# Side-chain substitutions in a minibinder against an Impact N-terminal domain-containing protein

A binder at this site must cover small nonpolar patches while satisfying the polar groups scattered among them. The target is an Impact N-terminal domain-containing protein from the Terrabacteria group, possibly represented here by a single domain. Its largely helical site mixes isoleucine, valine and glycine with hydroxyls, amides and an arginine. All structures and binding outcomes below are computed, and none comes from an experiment.

Target sequence: MKSIQTEITSEIIINKSRFITILTNINDIDKVKEKLEEIKKKYKDATHYCYAYIINNHEKCSDNGEPSGTAGMPILNVLKQNDLTNILCVVIRYFGGIKLGAGGLIRAYSTSASVALNKATITNIVNGYNITIEFSYNNLKQIDYLLKNIDIKTDYQTNITYNFNITETKFNQIENELTKLSKIKLKKQITLAS

Starting binder, 84 residues: QKLDFDFSSVDFSKIKGHIDVWDAIDKVFEKAGIKEPSKEFYLENPGRLYVPDQILEAKKKGFSNEELAKILKNYIKSIYEKLQ

Computed backbone of the complex, before any changes:
């Protein structure tokens, strides 16, 4: 799995139409609508605001008034071809007066996404968790051994609380022993740069 | 089959981005009288949309103009055969 580190904006011109691409990291589907509204405020009066995203295992695309299958799916296919996730790609079109045929539109939206990706820094990512555990002081030495080489945020009260990020692979290796020694208070699915 | 696509007008030294590759393909198609592929063609053959990435990557790797022309020729031939 791969994602981008920073937001990319690019522009291409095809038959006098301007295609502006915004490629951004998003890991929460609930923030997509807000991001689209932000883009629409910045790029007013565009003819179309087409997009695709892959966030975790959820995919969506939109043609936004372009003919069916000519915009959203071409963008989505570029994202999938590059093994990308946690990404939203918006391609904004200002119509320039020269119509593109349906094949030309597919080519334009695919090319727009590819051009933006060529400007991006693509990084490998892995599945993991943000974990909060609570345990007694009696188990501290054993917990610290299990979590060797993991960065930990600690809170010392009546019981000890650890918060840390861990890869799915490593968590699966230690889960049984960890749950014998502690109580998992929070387990949030995340992605980690590898 | 008698089509022999004319690549003599393609100056690979001037190809710097995706649009330049598409412009080269369009010129070859125009000279051969071949119309742009349909939506259905691209949806059934999505790999055909990545030929600019293939050309640009090959240029980065130092492929000769002859090698780049072969990539374009194979792409254009595959489109022509599907349009038959």
């Amino acid at each position: 799995m791969k994602s981008i580190q920073t937001e990319i904006t690019s522009e291409i011109i095809i038959n006098k139409s301007r295609f502006i691409t915004i490629l951004t990291n998003i890991n929460d589907i609930d923030k997509v609508k807000e991001k689209l509204e932000e883009i629409k405020k910045k790029y007013k009066d565009a003819t179309h605001y087409c997009y695709a995203y892959i966030i975790n295992n959820h995919e969506k695309c939109s043609d936004n008034g372009e003919p069916s299958g000519t915009a959203g799916m071409p963008i989505l296919n570029v994202l999938k071809q590059n093994d990308l996730t946690n990404i939203l790609c918006v391609v904004i079109r200002y119509f320039g007066g020269i119509k593109l045929g349906a094949g030309g539109l597919i080519r334009a939206y695919s090319t727009s996404a590819s051009v933006a990706l060529n400007k991006a820094t693509i990084t490998n990512i892995v599945n993991g968790y943000n974990i909060t555990i609570e345990f007694s002081y009696n188990n501290l030495k054993q917990i610290d051994y299990l979590l060797k080489n993991i960065d930990i945020k600690t809170d010392y009260q009546t019981n000890i609380t650890y918060n840390f990020n861990i890869t799915e692979t490593k968590f699966n290796q230690i889960e049984n022993e960890l749950t014998k020694l502690s109580k998992i208070k929070l387990k949030k699915q995340i992605t980690l740069a590898s | 089959q008698k089509l022999d696509f004319d690549f003599s007008s393609v100056d690979f030294s001037k190809i710097k981005g995706h649009i330049d590759v598409w412009d080269a393909i369009d010129k070859v198609f125009e000279k051969a009288g071949i119309k742009e592929p349909s939506k259905e063609f691209y949806l059934e053959n999505p790999g055909r949309l990545y030929v600019p990435d293939q050309i640009l990557e090959a240029k980065k790797k130092g492929f000769s103009n002859e090698e780049l022309a072969k990539i374009l020729k194979n792409y254009i031939k595959s489109i022509y055969e599907k349009l038959q």

In the starting model, the binder's first helix meets target Ile14 and the stretch from Arg107 to Asn118. Its second helix lies near target Ala102 to Ile106, and its third spans Ile106 to Ser110 and reaches Asn77 and Gln81. Each design is built on, and compared with, the best so far, called the incumbent.

## L49R and L56V

With L49R and L56V, the design is predicted to bind far worse. Binder Leu49, in the third helix, originally rests against target Ile106, Arg107 and Ser110, while Leu56 has no lasting contact. The variant cannot be placed reliably on the target. An arginine at 49 would bring positive charge beside Arg107 and cover Ile106 poorly, a plausible cause, although L56V may contribute.

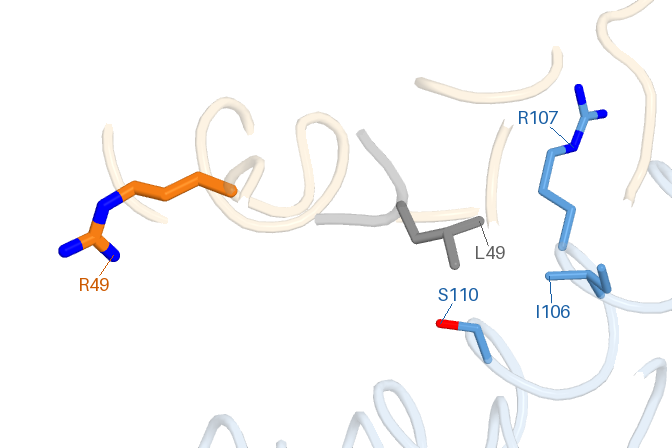
L49R laid onto the earlier design's pose near target Ile106, Arg107 and Ser110, with the old side chain gray, the new one orange and target residues blue. These views use one predicted model apiece and draw its polar contacts as dashes; the text follows the consensus of the predictions, so the two can differ.

## D26E and D53E

Predicted affinity falls sharply when D26E and D53E are combined. In the incumbent, binder Asp26 forms a salt bridge from the first helix to target Arg107, and Asp53 in the third grazes target Ser114. No dependable binding mode remains. Both substitutions keep the charge and add a methylene, so carboxylate reach may matter at one or both positions.

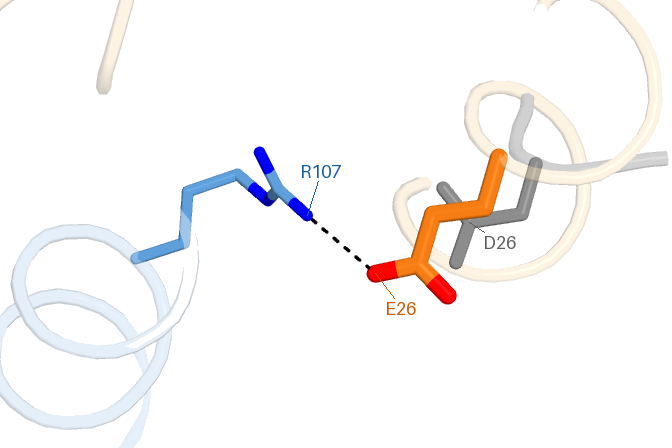
D26E shown with target Arg107.

## E36Y and Y50N

The design carrying E36Y and Y50N ranks worse. Binder Glu36, in a loop, originally hydrogen-bonds to the backbone of target Gly104. Binder Tyr50, in the third helix, bonds to the backbone of target Asn77 and lies against Gln81. The new placement is uncertain. Tyrosine lacks the carboxylate and asparagine lacks the ring's reach, so either could account for the decline.

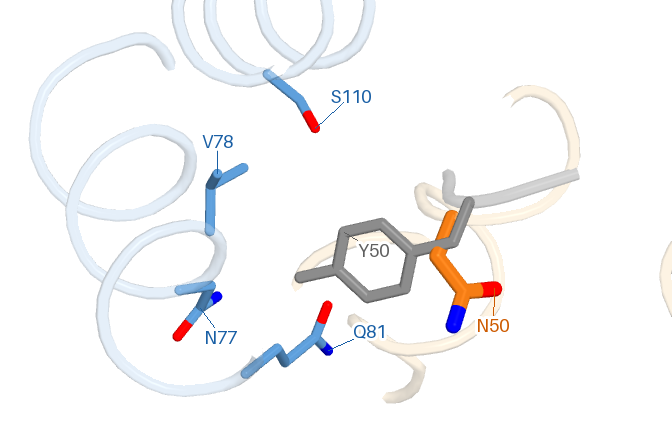
Y50N shown with target Asn77, Val78, Gln81 and Ser110.

## S38V

S38V alone is expected to hurt binding severely. Binder Ser38, in the loop just before the second helix, only brushes target Gly103, and the valine design has no well-defined position on the target. So faint a contact does not explain the loss. Serine often caps the start of a helix through its hydroxyl, which valine cannot do, so the cause may lie within the binder.

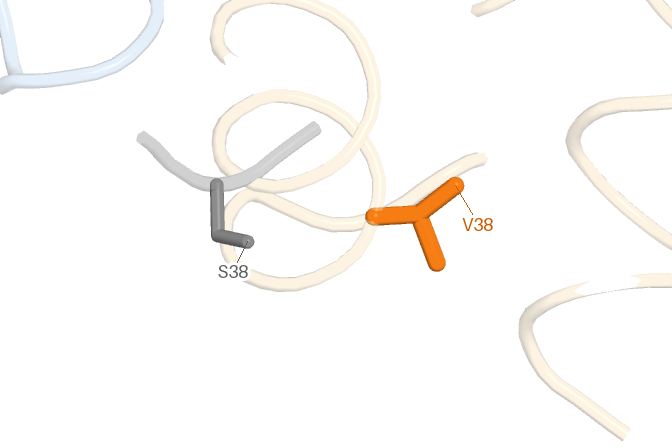
S38V laid onto the earlier design's pose, with no target residue near enough to draw.

## A32L and K39A

Predicted affinity rises with A32L and K39A. Binder position 32, in the first helix, has no persistent target contact as either residue. In the second helix, Lys39 hydrogen-bonds to the backbone of target Ser68 and packs against Ala102 and Ile106, whereas Ala39 keeps only Ala102. Nearby, binder Tyr42 gains contact with target Arg107.

Removing a flexible cation near an arginine may let the helix settle, or Leu32 may improve the binder's internal packing. Their effects cannot be separated, and both pass into the new incumbent.

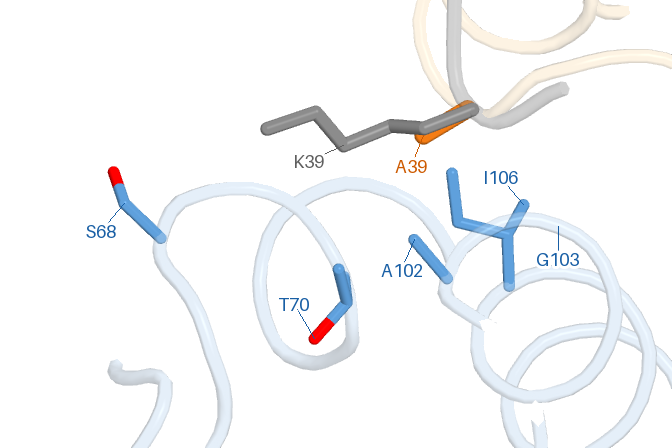
K39A shown with target Ser68, Thr70, Ala102, Gly103 and Ile106.

## P46K and D53E

P46K with D53E ranks far worse. Both binder positions are in the third helix, where Pro46 lightly touches target Asn77 and Asp53 skims target Ser114 and Asn118. The variant yields no trustworthy arrangement of the complex. Lysine replaces a compact, rigid ring with a long charged chain. D53E now appears in a second unfavorable pair, which casts suspicion on it without isolating it.

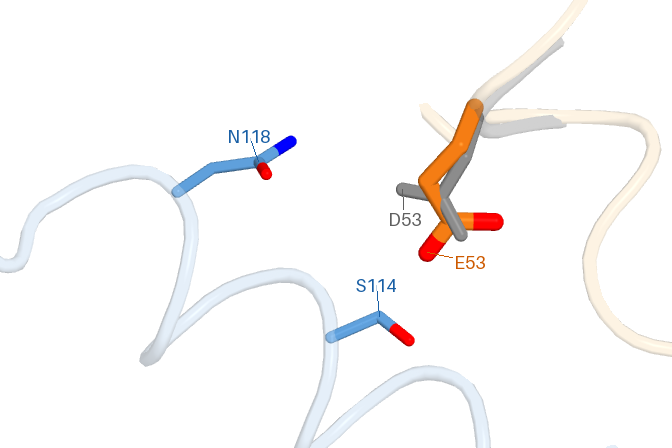
D53E laid onto the earlier design's pose beside target Ser114 and Asn118.

## H18K and W22F

The predicted effect of H18K and W22F is strongly negative. In the incumbent's first helix, His18 lies across target Thr111, Ser114, Val115 and Asn118, while Trp22 packs against target Arg107 and hydrogen-bonds to Thr111. The variant's docking is unresolved. Lysine gives up a flat ring and phenylalanine lacks the indole NH, so either could weaken the fit along this target helix.

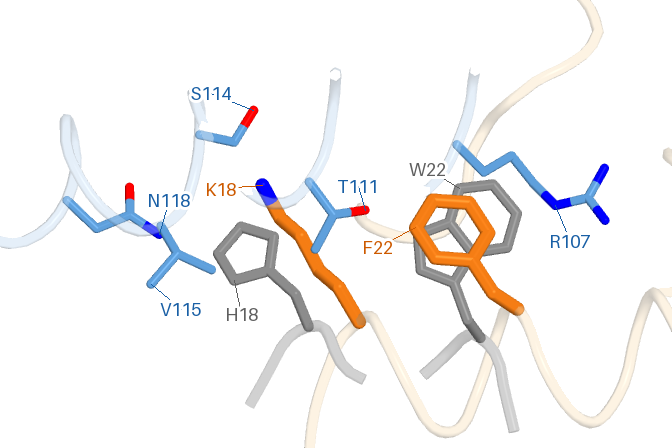
H18K and W22F shown with target Arg107, Thr111, Ser114, Val115 and Asn118.

## D53N

With D53N, the design is predicted to bind worse. Binder Asp53 has marginal contact with target Ser114 and Asn118, and Asn53 retains only the touch on Ser114. Since the two side chains are nearly equal in size, the carboxylate itself probably contributes. Charge alone may not suffice, given that both designs with the longer glutamate also rank lower.

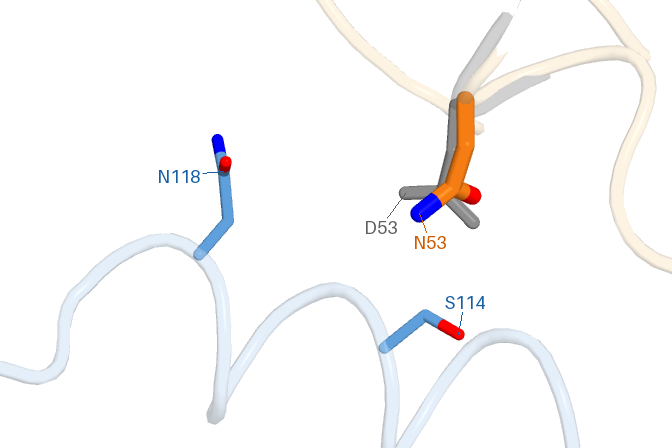
D53N shown with target Ser114 and Asn118.

## I79V

I79V is expected to help. Binder position 79, in the fourth helix, makes no sustained contact with the target before or after. Elsewhere, binder Pro46 now packs against target Asn77, and a salt bridge between binder Glu36 and target Arg107 in the preceding model disappears. Removing one methyl group may subtly reposition the binder's helices, though the contacts do not establish the cause. This design becomes the incumbent, carrying A32L, K39A and I79V.

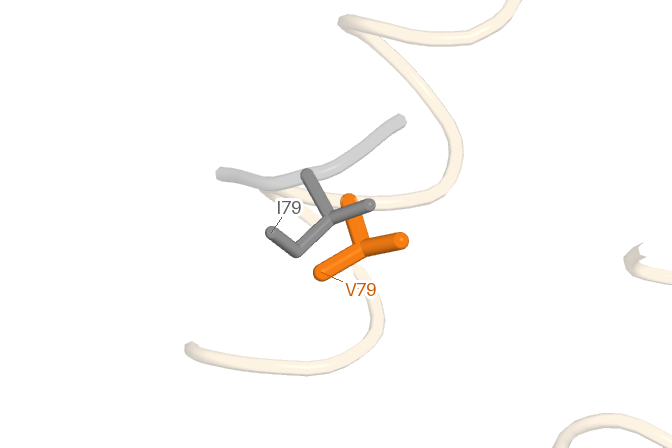
I79V, with no target residue near enough to draw.

## E40K and P46M

Together, E40K and P46M are predicted to bind much worse. Binder Glu40, in the second helix, has no regular target partner, while Pro46 sits against target Asn77. The pair leaves the binding mode undetermined. Methionine, like lysine earlier, removes proline's backbone constraint and adds length, which may disturb the third helix. The charge reversal at 40 could also be responsible.

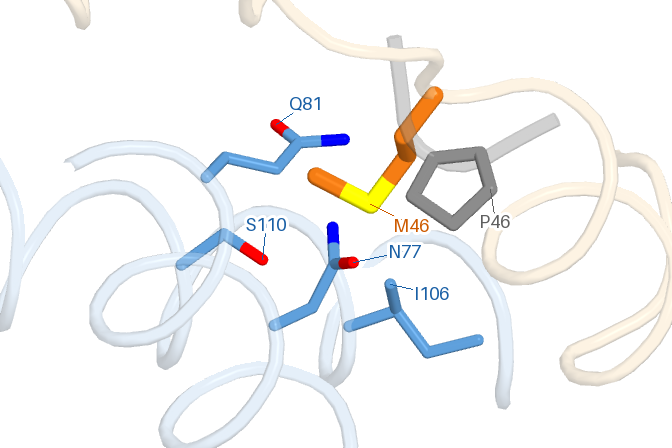
P46M shown with target Asn77, Gln81, Ile106 and Ser110.

## L49H

Predicted affinity falls steeply with L49H. Binder Leu49's packing against target Ile106, Arg107 and Ser110 gives way to a complex that cannot be modelled with confidence. Here the substitution stands alone, tying the loss to position 49. Together with the arginine design, it suggests that this patch favors an aliphatic side chain over a polar one.

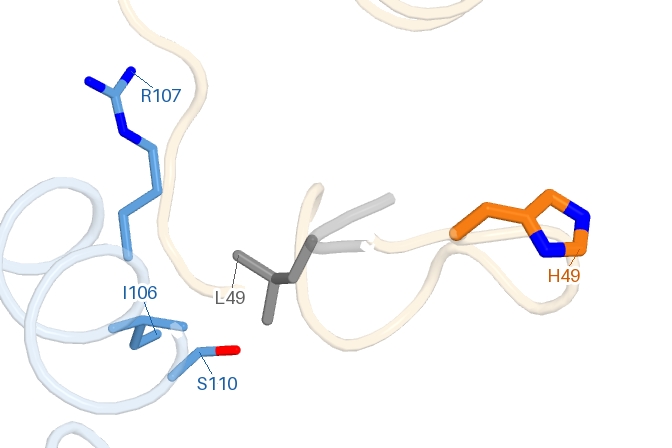
L49H laid onto the earlier design's pose near target Ile106, Arg107 and Ser110.

## S8N

S8N leaves predicted affinity essentially unchanged. Binder position 8 lies in a loop and engages the target with neither side chain, consistent with tolerance for another small polar residue. The incumbent keeps serine.

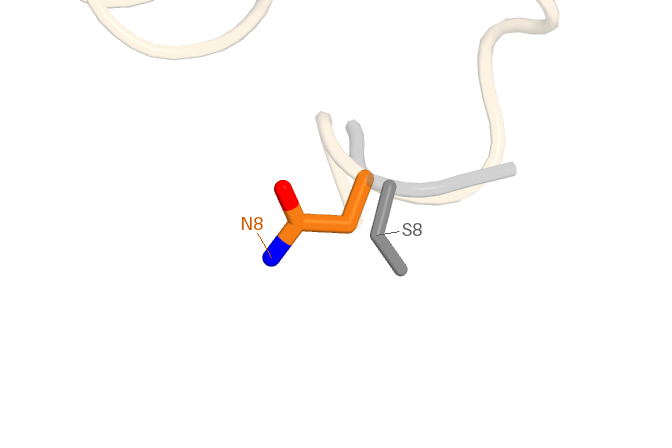
S8N, with no target residue near enough to draw.

## E57N

The E57N design ranks about level with the incumbent. Although binder position 57 belongs to the third helix, neither glutamate nor asparagine holds a target contact there. Its negative charge appears dispensable, but the substitution is not retained.

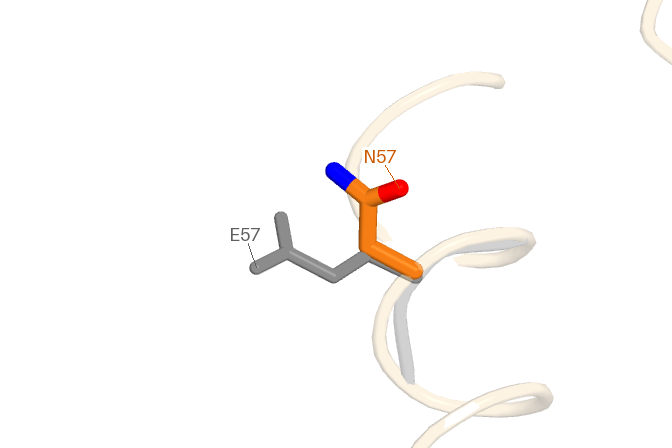
E57N, with no target residue near enough to draw.

## K60N

For K60N, the predicted effect is neutral. Farther along the binder's third helix, neither Lys60 nor Asn60 forms a stable contact with the target, so this positive charge probably contributes little. Lysine stays in the incumbent.

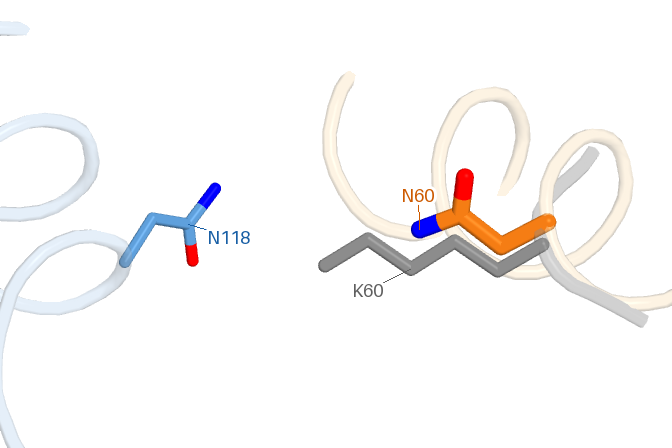
K60N shown with target Asn118.

## W22V and Y50T

W22V and Y50T are expected to hurt greatly. In the incumbent, binder Trp22 covers target Arg107 and Thr111 and hydrogen-bonds to the latter, while binder Tyr50 engages the Asn77 backbone and Gln81 of the target. No convincing complex emerges for the variant. Short, branched side chains probably cannot span either gap, although the share of each substitution is unknown.

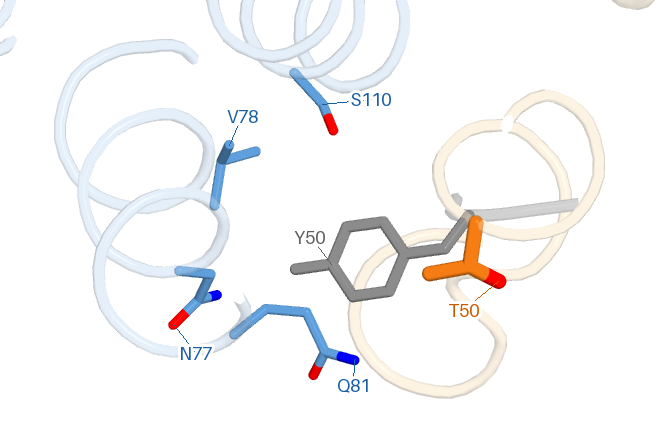
Y50T laid onto the earlier design's pose near target Asn77, Val78, Gln81 and Ser110.

## D53P

The D53P design ranks far worse. Binder Asp53's slight contact with target Ser114 is lost, and proline makes no steady replacement. That contact seems too small to explain the drop. Like asparagine, proline removes the carboxylate, but it also lacks a backbone NH and may distort the third helix, which holds Leu49 and Tyr50.

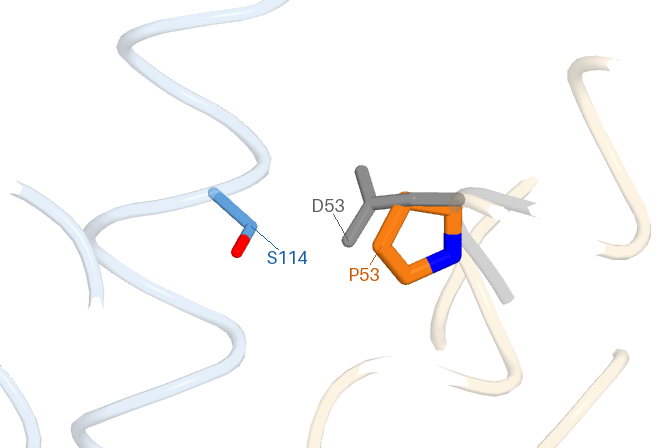
D53P shown with target Ser114.

## I19A and Y50Q

With I19A and Y50Q, predicted affinity falls substantially. In the binder's first helix, Ile19 packs against Ile14 on a target strand, whereas Ala19 merely grazes target Thr111. Binder Gln50 still lies against target Gln81 and hydrogen-bonds to it, but loses tyrosine's bond to the Asn77 backbone. The new hydrogen bond apparently does not offset the lost nonpolar packing, the lost ring and backbone bond, or both.

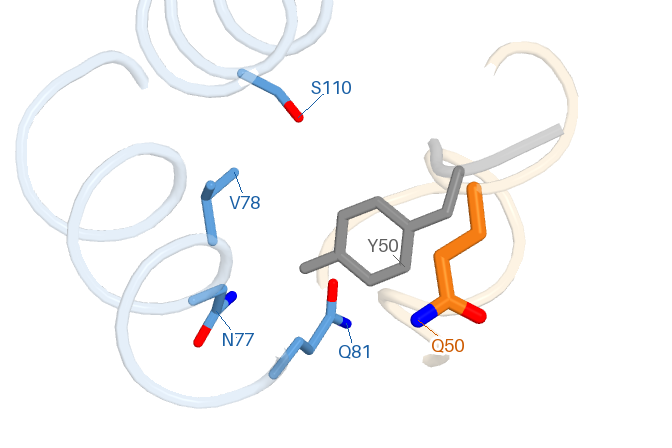
Y50Q shown with target Asn77, Val78, Gln81 and Ser110.

## Y80N

Y80N is predicted to bind about as well as the incumbent. Binder position 80, in the fourth helix, has no consistent target contact with either residue. This aromatic ring appears to matter little to the modelled interface, and the substitution is not carried forward.

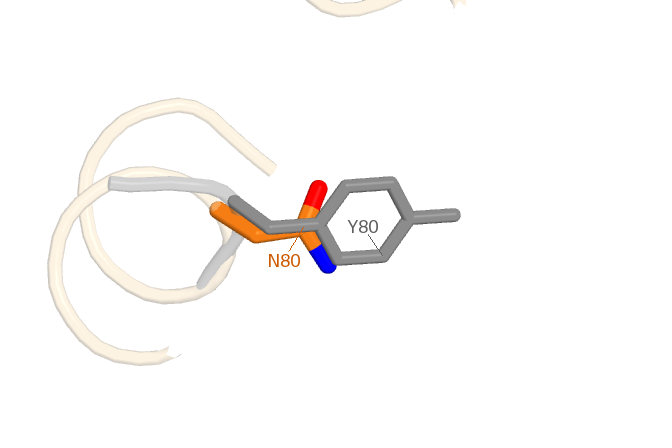
Y80N, with no target residue near enough to draw.

## The final design and the preferences of the site

The best design overall carries A32L, K39A and I79V. It ranks far better than the start, and its interface is predicted with confidence.

Final binder sequence: QKLDFDFSSVDFSKIKGHIDVWDAIDKVFEKLGIKEPSAEFYLENPGRLYVPDQILEAKKKGFSNEELAKILKNYIKSVYEKLQ

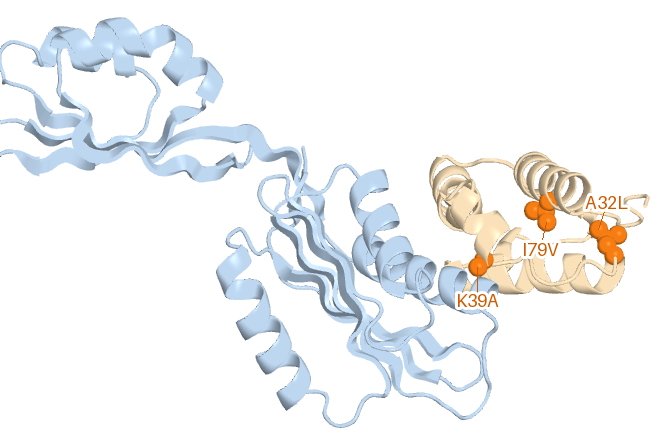
The whole final complex, with the target pale blue, the binder pale orange and the side chains that differ from the start as orange spheres.

The predictions favor nonpolar cover around target Ile106, supplied by binder Tyr42, Leu43 and Leu49. The evidence is most direct for an aliphatic residue at 49, as positions 42 and 43 are never varied. Around this patch, they favor a flat His18 over target Ser114, Val115 and Asn118, a nonpolar Ile19 against Ile14, and a compact Pro46 against Asn77. Trp22 and Tyr50 each pair aromatic packing with a hydrogen bond, to target Thr111 and the Asn77 backbone respectively. Carboxylates on binder Asp26 and Glu36 meet target Arg107 and the Gly104 backbone. Support for these surrounding positions comes only from paired substitutions.

The predictions also favor keeping binder Ser38 and Asp53 despite their faint contacts, a small Ala39 in combination with Leu32, and Val79 away from the interface. Binder positions 8, 57, 60 and 80 each tolerate asparagine. The changes to avoid, on this computed evidence, are polar or cationic residues at 49, valine at 38, replacement of the short carboxylate at 53, longer side chains at 46, and shrinking the aromatic residues at 22 and 50.